# An antibody Fv against a bacterial ankyrin repeat protein

An arginine, flanked by a histidine and a tyrosine, sits on a helix in the binding site of our target, a bacterial ankyrin repeat domain-containing protein. The binder is an antibody Fv. All structures and binding effects here come from computation, not measurement.

The target: MSGGKDINEALMDAAADCNVEEVKRCLEQGADPNYFHPVGDNHMQPTTPLRLLMFRLSDSLLEDHHFPKLAEIAKLLLKYGADPKPALEIAEHRYGKYDPHAKGPFMDVWHIIANATEEQ

The starting design: VH: QVQLQQPGTDLVKPGASVKLSCKASGYNFTNLNLHWVKQRPGQGLEWIGNIFNAFDKINQNEKFKNKATLTVDKSSSTAYMHLSSLTSEDSAVYYCAIKVMYYLYWGQGTTLTVSS VL: DIVMTQSQKFMSTSVGDRVSVTCKASQNIDSFVAWYQQKPGQSPKALIYSASSRASGVPDRFTGSGSGTDFTLTISDVQSEDLTEYFCEQNLALPYTFGGGTKLEIK

Numbering runs sequentially along each chain. That arginine is target R94, and the light-chain CDR3 loop lies against it. Heavy-chain F52 and F55 meet a largely aromatic patch of target Y95, F106, M107 and W110, while the heavy-chain CDR1 and CDR3 loops gather around target D59, S60 and L61. Each mutant is built on the best design so far and compared with it.

1. Suppose heavy-chain N59K were present: would the Fv be a poorer binder? Yes, a far poorer one, by prediction. The asparagine only brushes target Y95 and G96. A long, charged lysine may fit badly there, but the mutant cannot be placed reliably on the target, so the cause stays open.

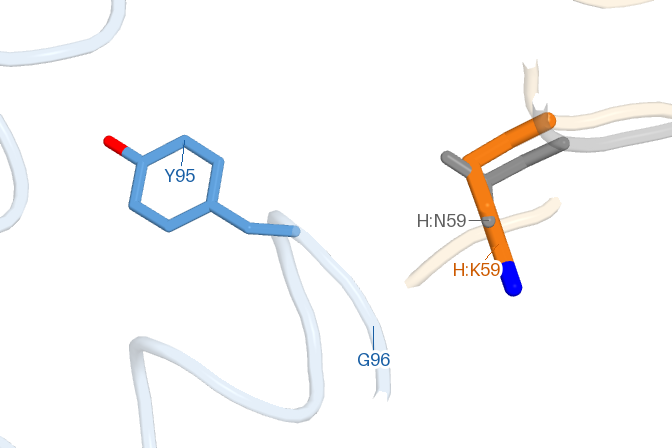
Heavy-chain N59K near target Y95 and G96, with the old side chain in gray, the new one in orange and target residues in blue. These views use one predicted model apiece and draw its polar contacts as dashes; some don't hold up in repeat predictions, and the text doesn't count them.

2. What is the call on light-chain F32Y/L94F: keep, cut or indifferent? Cut, as predicted binding worsens. Light-chain F32 rests against target Q45 and F55, while light-chain L94 lies on target R94 and shares a backbone hydrogen bond with target H93. The added bulk could crowd either spot, though the mutant's structure is too uncertain to tell.

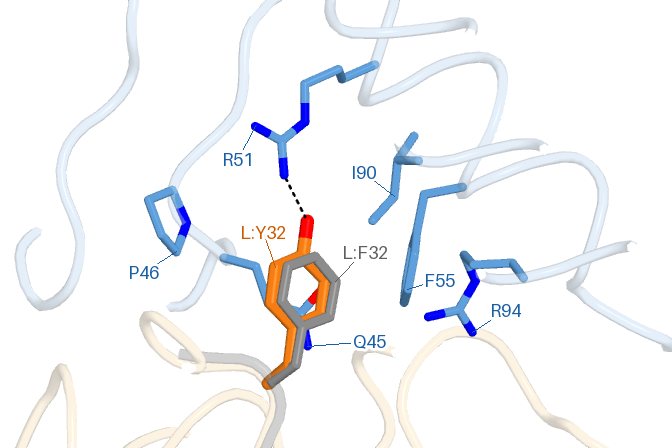
Light-chain F32Y with target Q45, R51, F55 and I90.

3. If we swap in light-chain Y49F, does the Fv hold the target any differently? Not really: modelled binding is about the same. This framework tyrosine just grazes target H43, and phenylalanine makes no lasting contact, so the hydroxyl seems to matter little. A new hydrogen bond from light-chain S53 to the backbone of target N42 brings no evident gain, and the tyrosine stays.

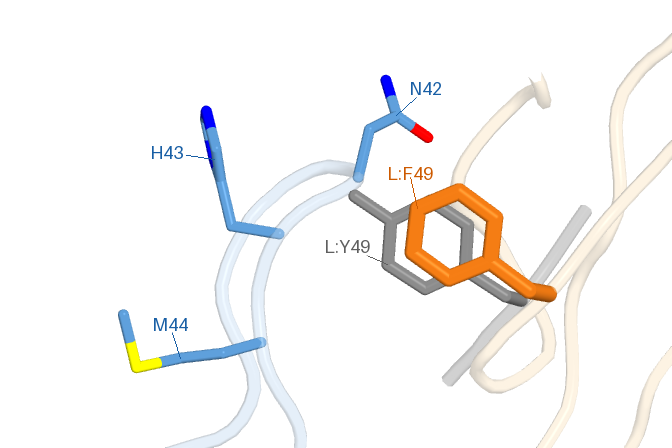
Light-chain Y49F with target N42, H43 and M44.

4. How does heavy-chain Y102Q with light-chain L94W compare with the best design so far? It is predicted to underperform. The glutamine keeps the tyrosine's contact with target F55 but loses target Q45. The tryptophan still lies on target R94, without the backbone bond to target H93. Light-chain packing on target Q45 and P46 also thins, and any of these losses could contribute.

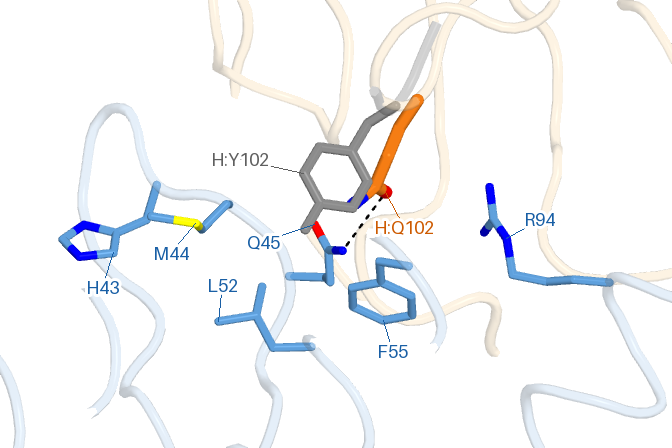
Heavy-chain Y102Q with target Q45, L52 and F55.

5. Suppose heavy-chain N31S and light-chain L94V/Y96F were present: would binding be poorer? No, it is predicted to be better, and all three carry forward. The serine trades target F67 for target S60 and L62, hydrogen bonding to the latter's backbone. The valine keeps the backbone bond to target H93 but packs less on target R94, which light-chain position 96 skims before and after. Heavy-chain T30 also gains a hydrogen bond to target D64. No single substitution can take the credit.

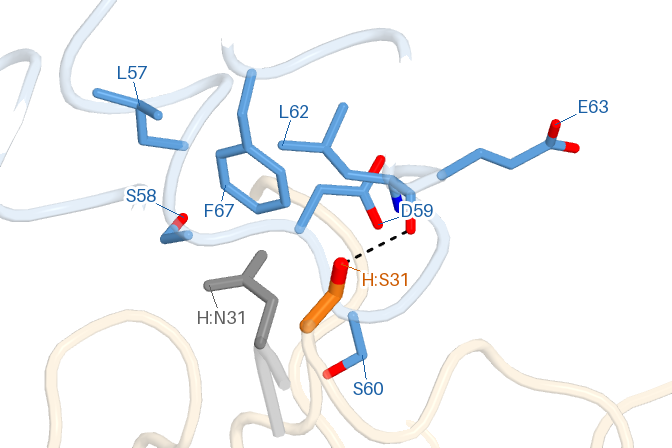
Heavy-chain N31S with target S60, L62 and F67.

6. Should we keep, cut or shrug at heavy-chain F52H/Y102R with light-chain S53T? Cut: computed binding falls sharply. The histidine bonds to the backbone of target L57 and still meets target F106, but gives up target S58 and Y95. The arginine retains contact with target Q45 and F55, though its charge may suit them less than an aromatic ring does. The threonine stays against target H43 but loses the serine's hydrogen bond to it.

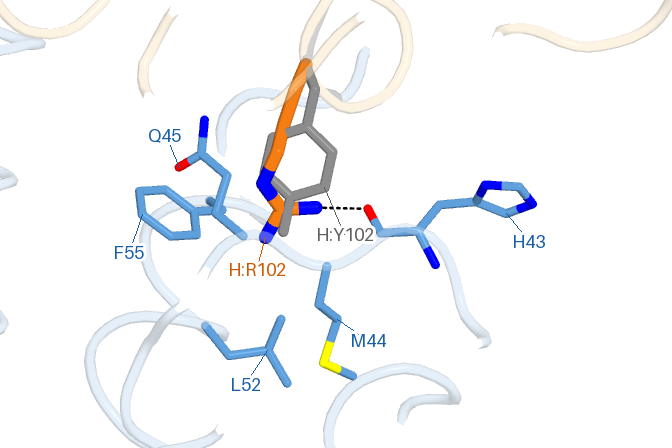
Heavy-chain Y102R with target H43, Q45 and F55.

7. Does heavy-chain F52N alone change the Fv's hold? Yes, its predicted hold weakens. Phenylalanine packs against target S58, Y95 and F106, whereas asparagine hardly reaches Y95. Taken with the histidine in the previous mutant, this suggests that the patch prefers a large nonpolar ring.

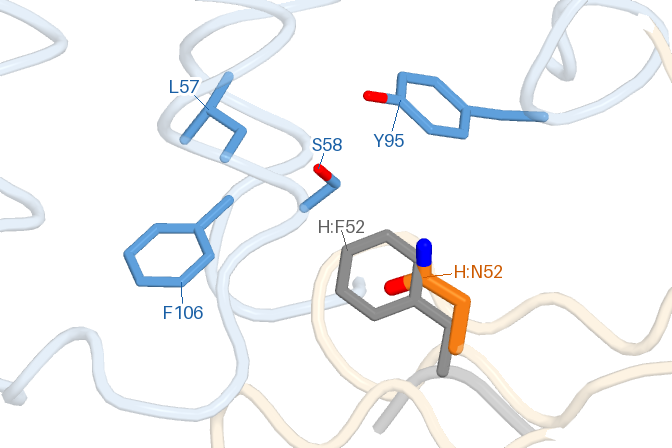
Heavy-chain F52N with target L57, S58, Y95 and F106.

8. How does heavy-chain N59W/I98V/M101V measure up? It is predicted to do far worse. Beforehand, the asparagine bonds to the backbone of target Y95, the isoleucine touches target S60, and the methionine lies along target R56 and D59. The valines may be too short and the tryptophan too bulky, but there is no dependable structure of the mutant to check.

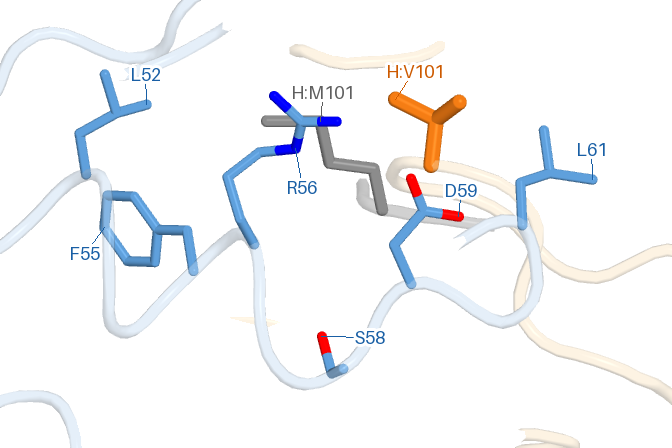
Heavy-chain M101V with target R56, S58 and D59.

9. Would heavy-chain F55R with light-chain L92N/A93L make a poorer binder? Yes, predicted binding drops. The arginine bonds to the backbone of target Y95, but lays a charged side chain against hydrophobic target F106, M107 and W110, which may be costly. The asparagine loses the packing on target I90. The new leucine touches target H93 as alanine does, yet neighbouring light-chain V94 loses its backbone bond to that histidine.

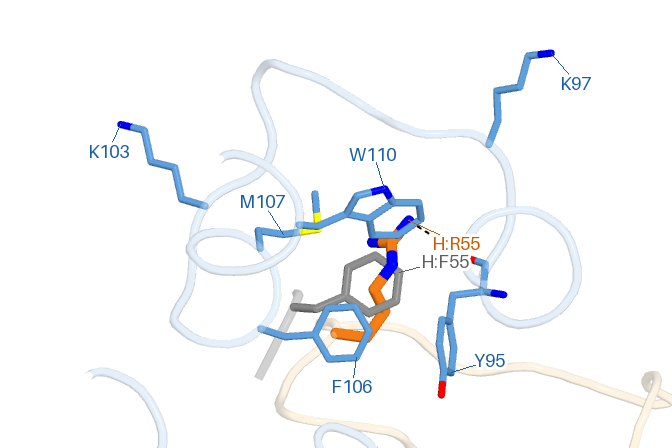
Heavy-chain F55R with target Y95, F106, M107 and W110.

10. Is heavy-chain K57S with light-chain S31Q a keep, a cut or a toss-up? A cut, since modelled binding worsens. The new serine loses the lysine's hydrogen bond to the backbone of target K97 and finds no stable partner. The glutamine turns a glancing contact with target P46 into packing and a hydrogen bond. The loss may outweigh the gain, though neither substitution is tested alone.

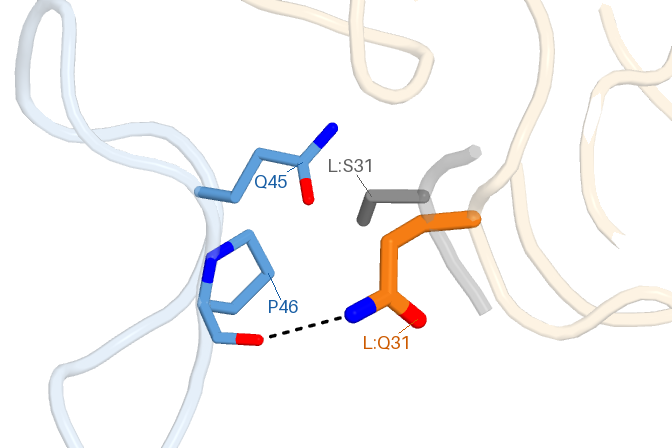
Light-chain S31Q with target Q45 and P46.

11. If we swap in heavy-chain S31T and light-chain F96D, does the grip change? Yes, it is expected to loosen greatly. The threonine keeps the bond to the backbone of target L62, but its packing shifts from target S60 and L62 to F67. Heavy-chain N28 and A54 also lose contacts. The aspartate forms no steady contact, even with nearby target R94, so it may leave an unpaired charge in place of a ring.

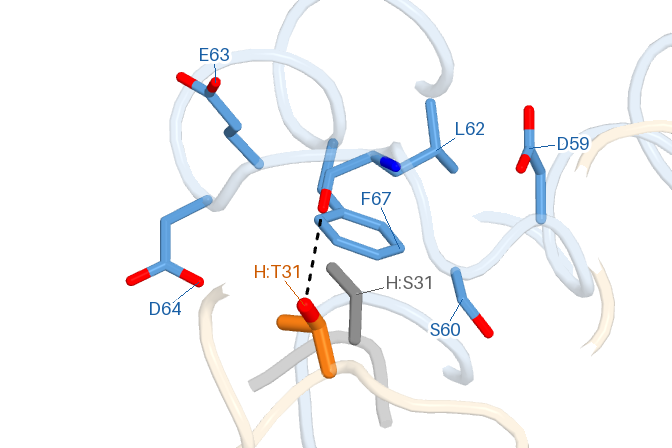
Heavy-chain S31T with target S60, L62 and F67.

12. How does heavy-chain K99E compare with the best design so far? It is predicted to outperform it, and carries forward. Lysine puts a positive charge close to target R94, whereas glutamate forms a salt bridge with it. The backbone hydrogen bonds to target S60 survive. Since this substitution comes alone, turning repulsion into attraction is the likely explanation.

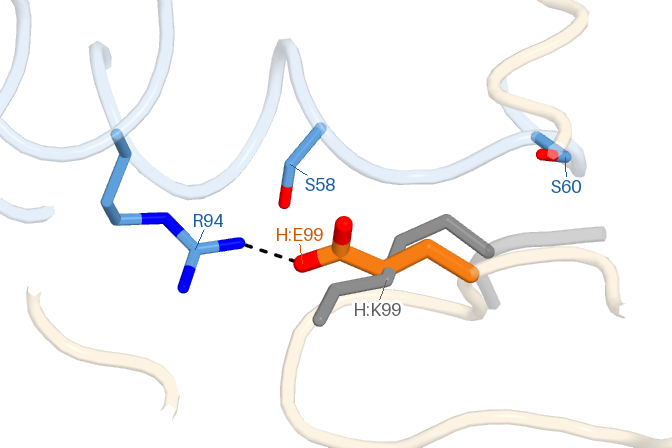
Heavy-chain K99E with target S58, S60 and R94.

13. Suppose heavy-chain S31N and light-chain V94L restored the starting residues at those positions: would binding be poorer? No, predicted binding improves, and both are kept. The asparagine exchanges the serine's bond to target L62 for bonds to the backbone of target L57 and D59, and packs against target L62 and F67. Nearby, heavy-chain Y27 gains hydrogen bonds while heavy-chain N28 loses them. The leucine makes the same contacts that valine now does, so they reveal little about its share.

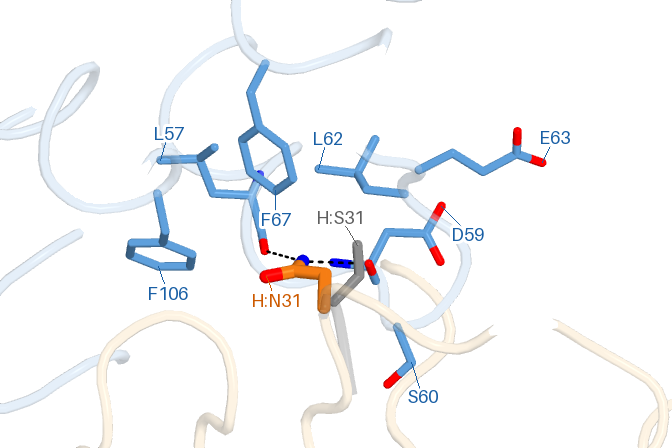
Heavy-chain S31N with target L57, D59, L62 and F67.

14. What is the call on heavy-chain N33R/Y102R with light-chain L94V? Cut, because computed binding is far worse. Heavy-chain R33 keeps the asparagine's bond to target S58 but loses the one to target S60. Heavy-chain R102 scarcely reaches target Q45 and F55, and the valine stops packing on target R94. Heavy-chain Y27 also lets go of target L61, so the damage may be spread widely.

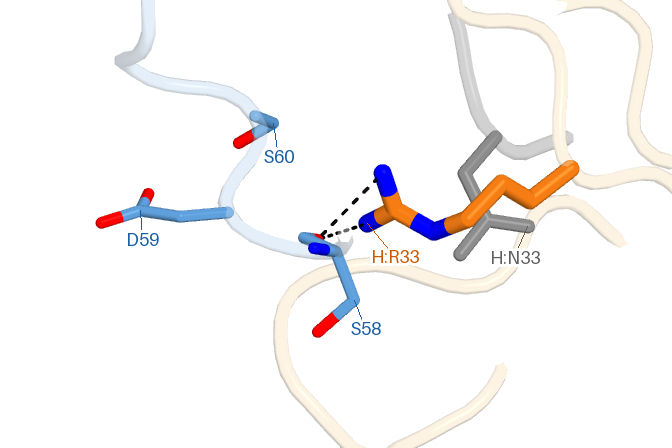
Heavy-chain N33R with target S58, D59 and S60.

The best design overall is mutant 13: VH: QVQLQQPGTDLVKPGASVKLSCKASGYNFTNLNLHWVKQRPGQGLEWIGNIFNAFDKINQNEKFKNKATLTVDKSSSTAYMHLSSLTSEDSAVYYCAIEVMYYLYWGQGTTLTVSS VL: DIVMTQSQKFMSTSVGDRVSVTCKASQNIDSFVAWYQQKPGQSPKALIYSASSRASGVPDRFTGSGSGTDFTLTISDVQSEDLTEYFCEQNLALPFTFGGGTKLEIK

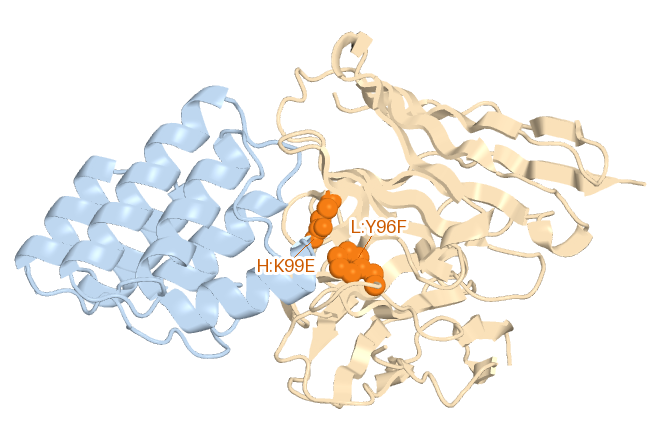
The final complex, with the target in pale blue, the binder in pale orange and side chains that differ from the start as orange spheres.

This design is predicted to bind far better than the start, with a confidently modelled interface. It differs only by heavy-chain K99E and light-chain Y96F, and both new side chains contact target R94. Only the glutamate's benefit is shown in isolation.

Around target R94, then, the predictions favor an acidic side chain at heavy-chain 99, with nonpolar packing from light-chain L94 and F96. They favor aromatic rings at heavy-chain 52 and 55 for the patch around target F106, and at heavy-chain 102 and light-chain 32 for target Q45 and F55. Along target L57 to L62, the preferred design uses hydrogen bonds from heavy-chain N31 and N33, backed by hydrophobic heavy-chain I98 and M101.

The predictions argue most directly against lysine at heavy-chain 59 and a small polar residue at heavy-chain 52. Less certainly, since the evidence comes from combined substitutions, they disfavor arginine at heavy-chain 33, 55 or 102, large rings at light-chain 94, and an unpaired negative charge at light-chain 96.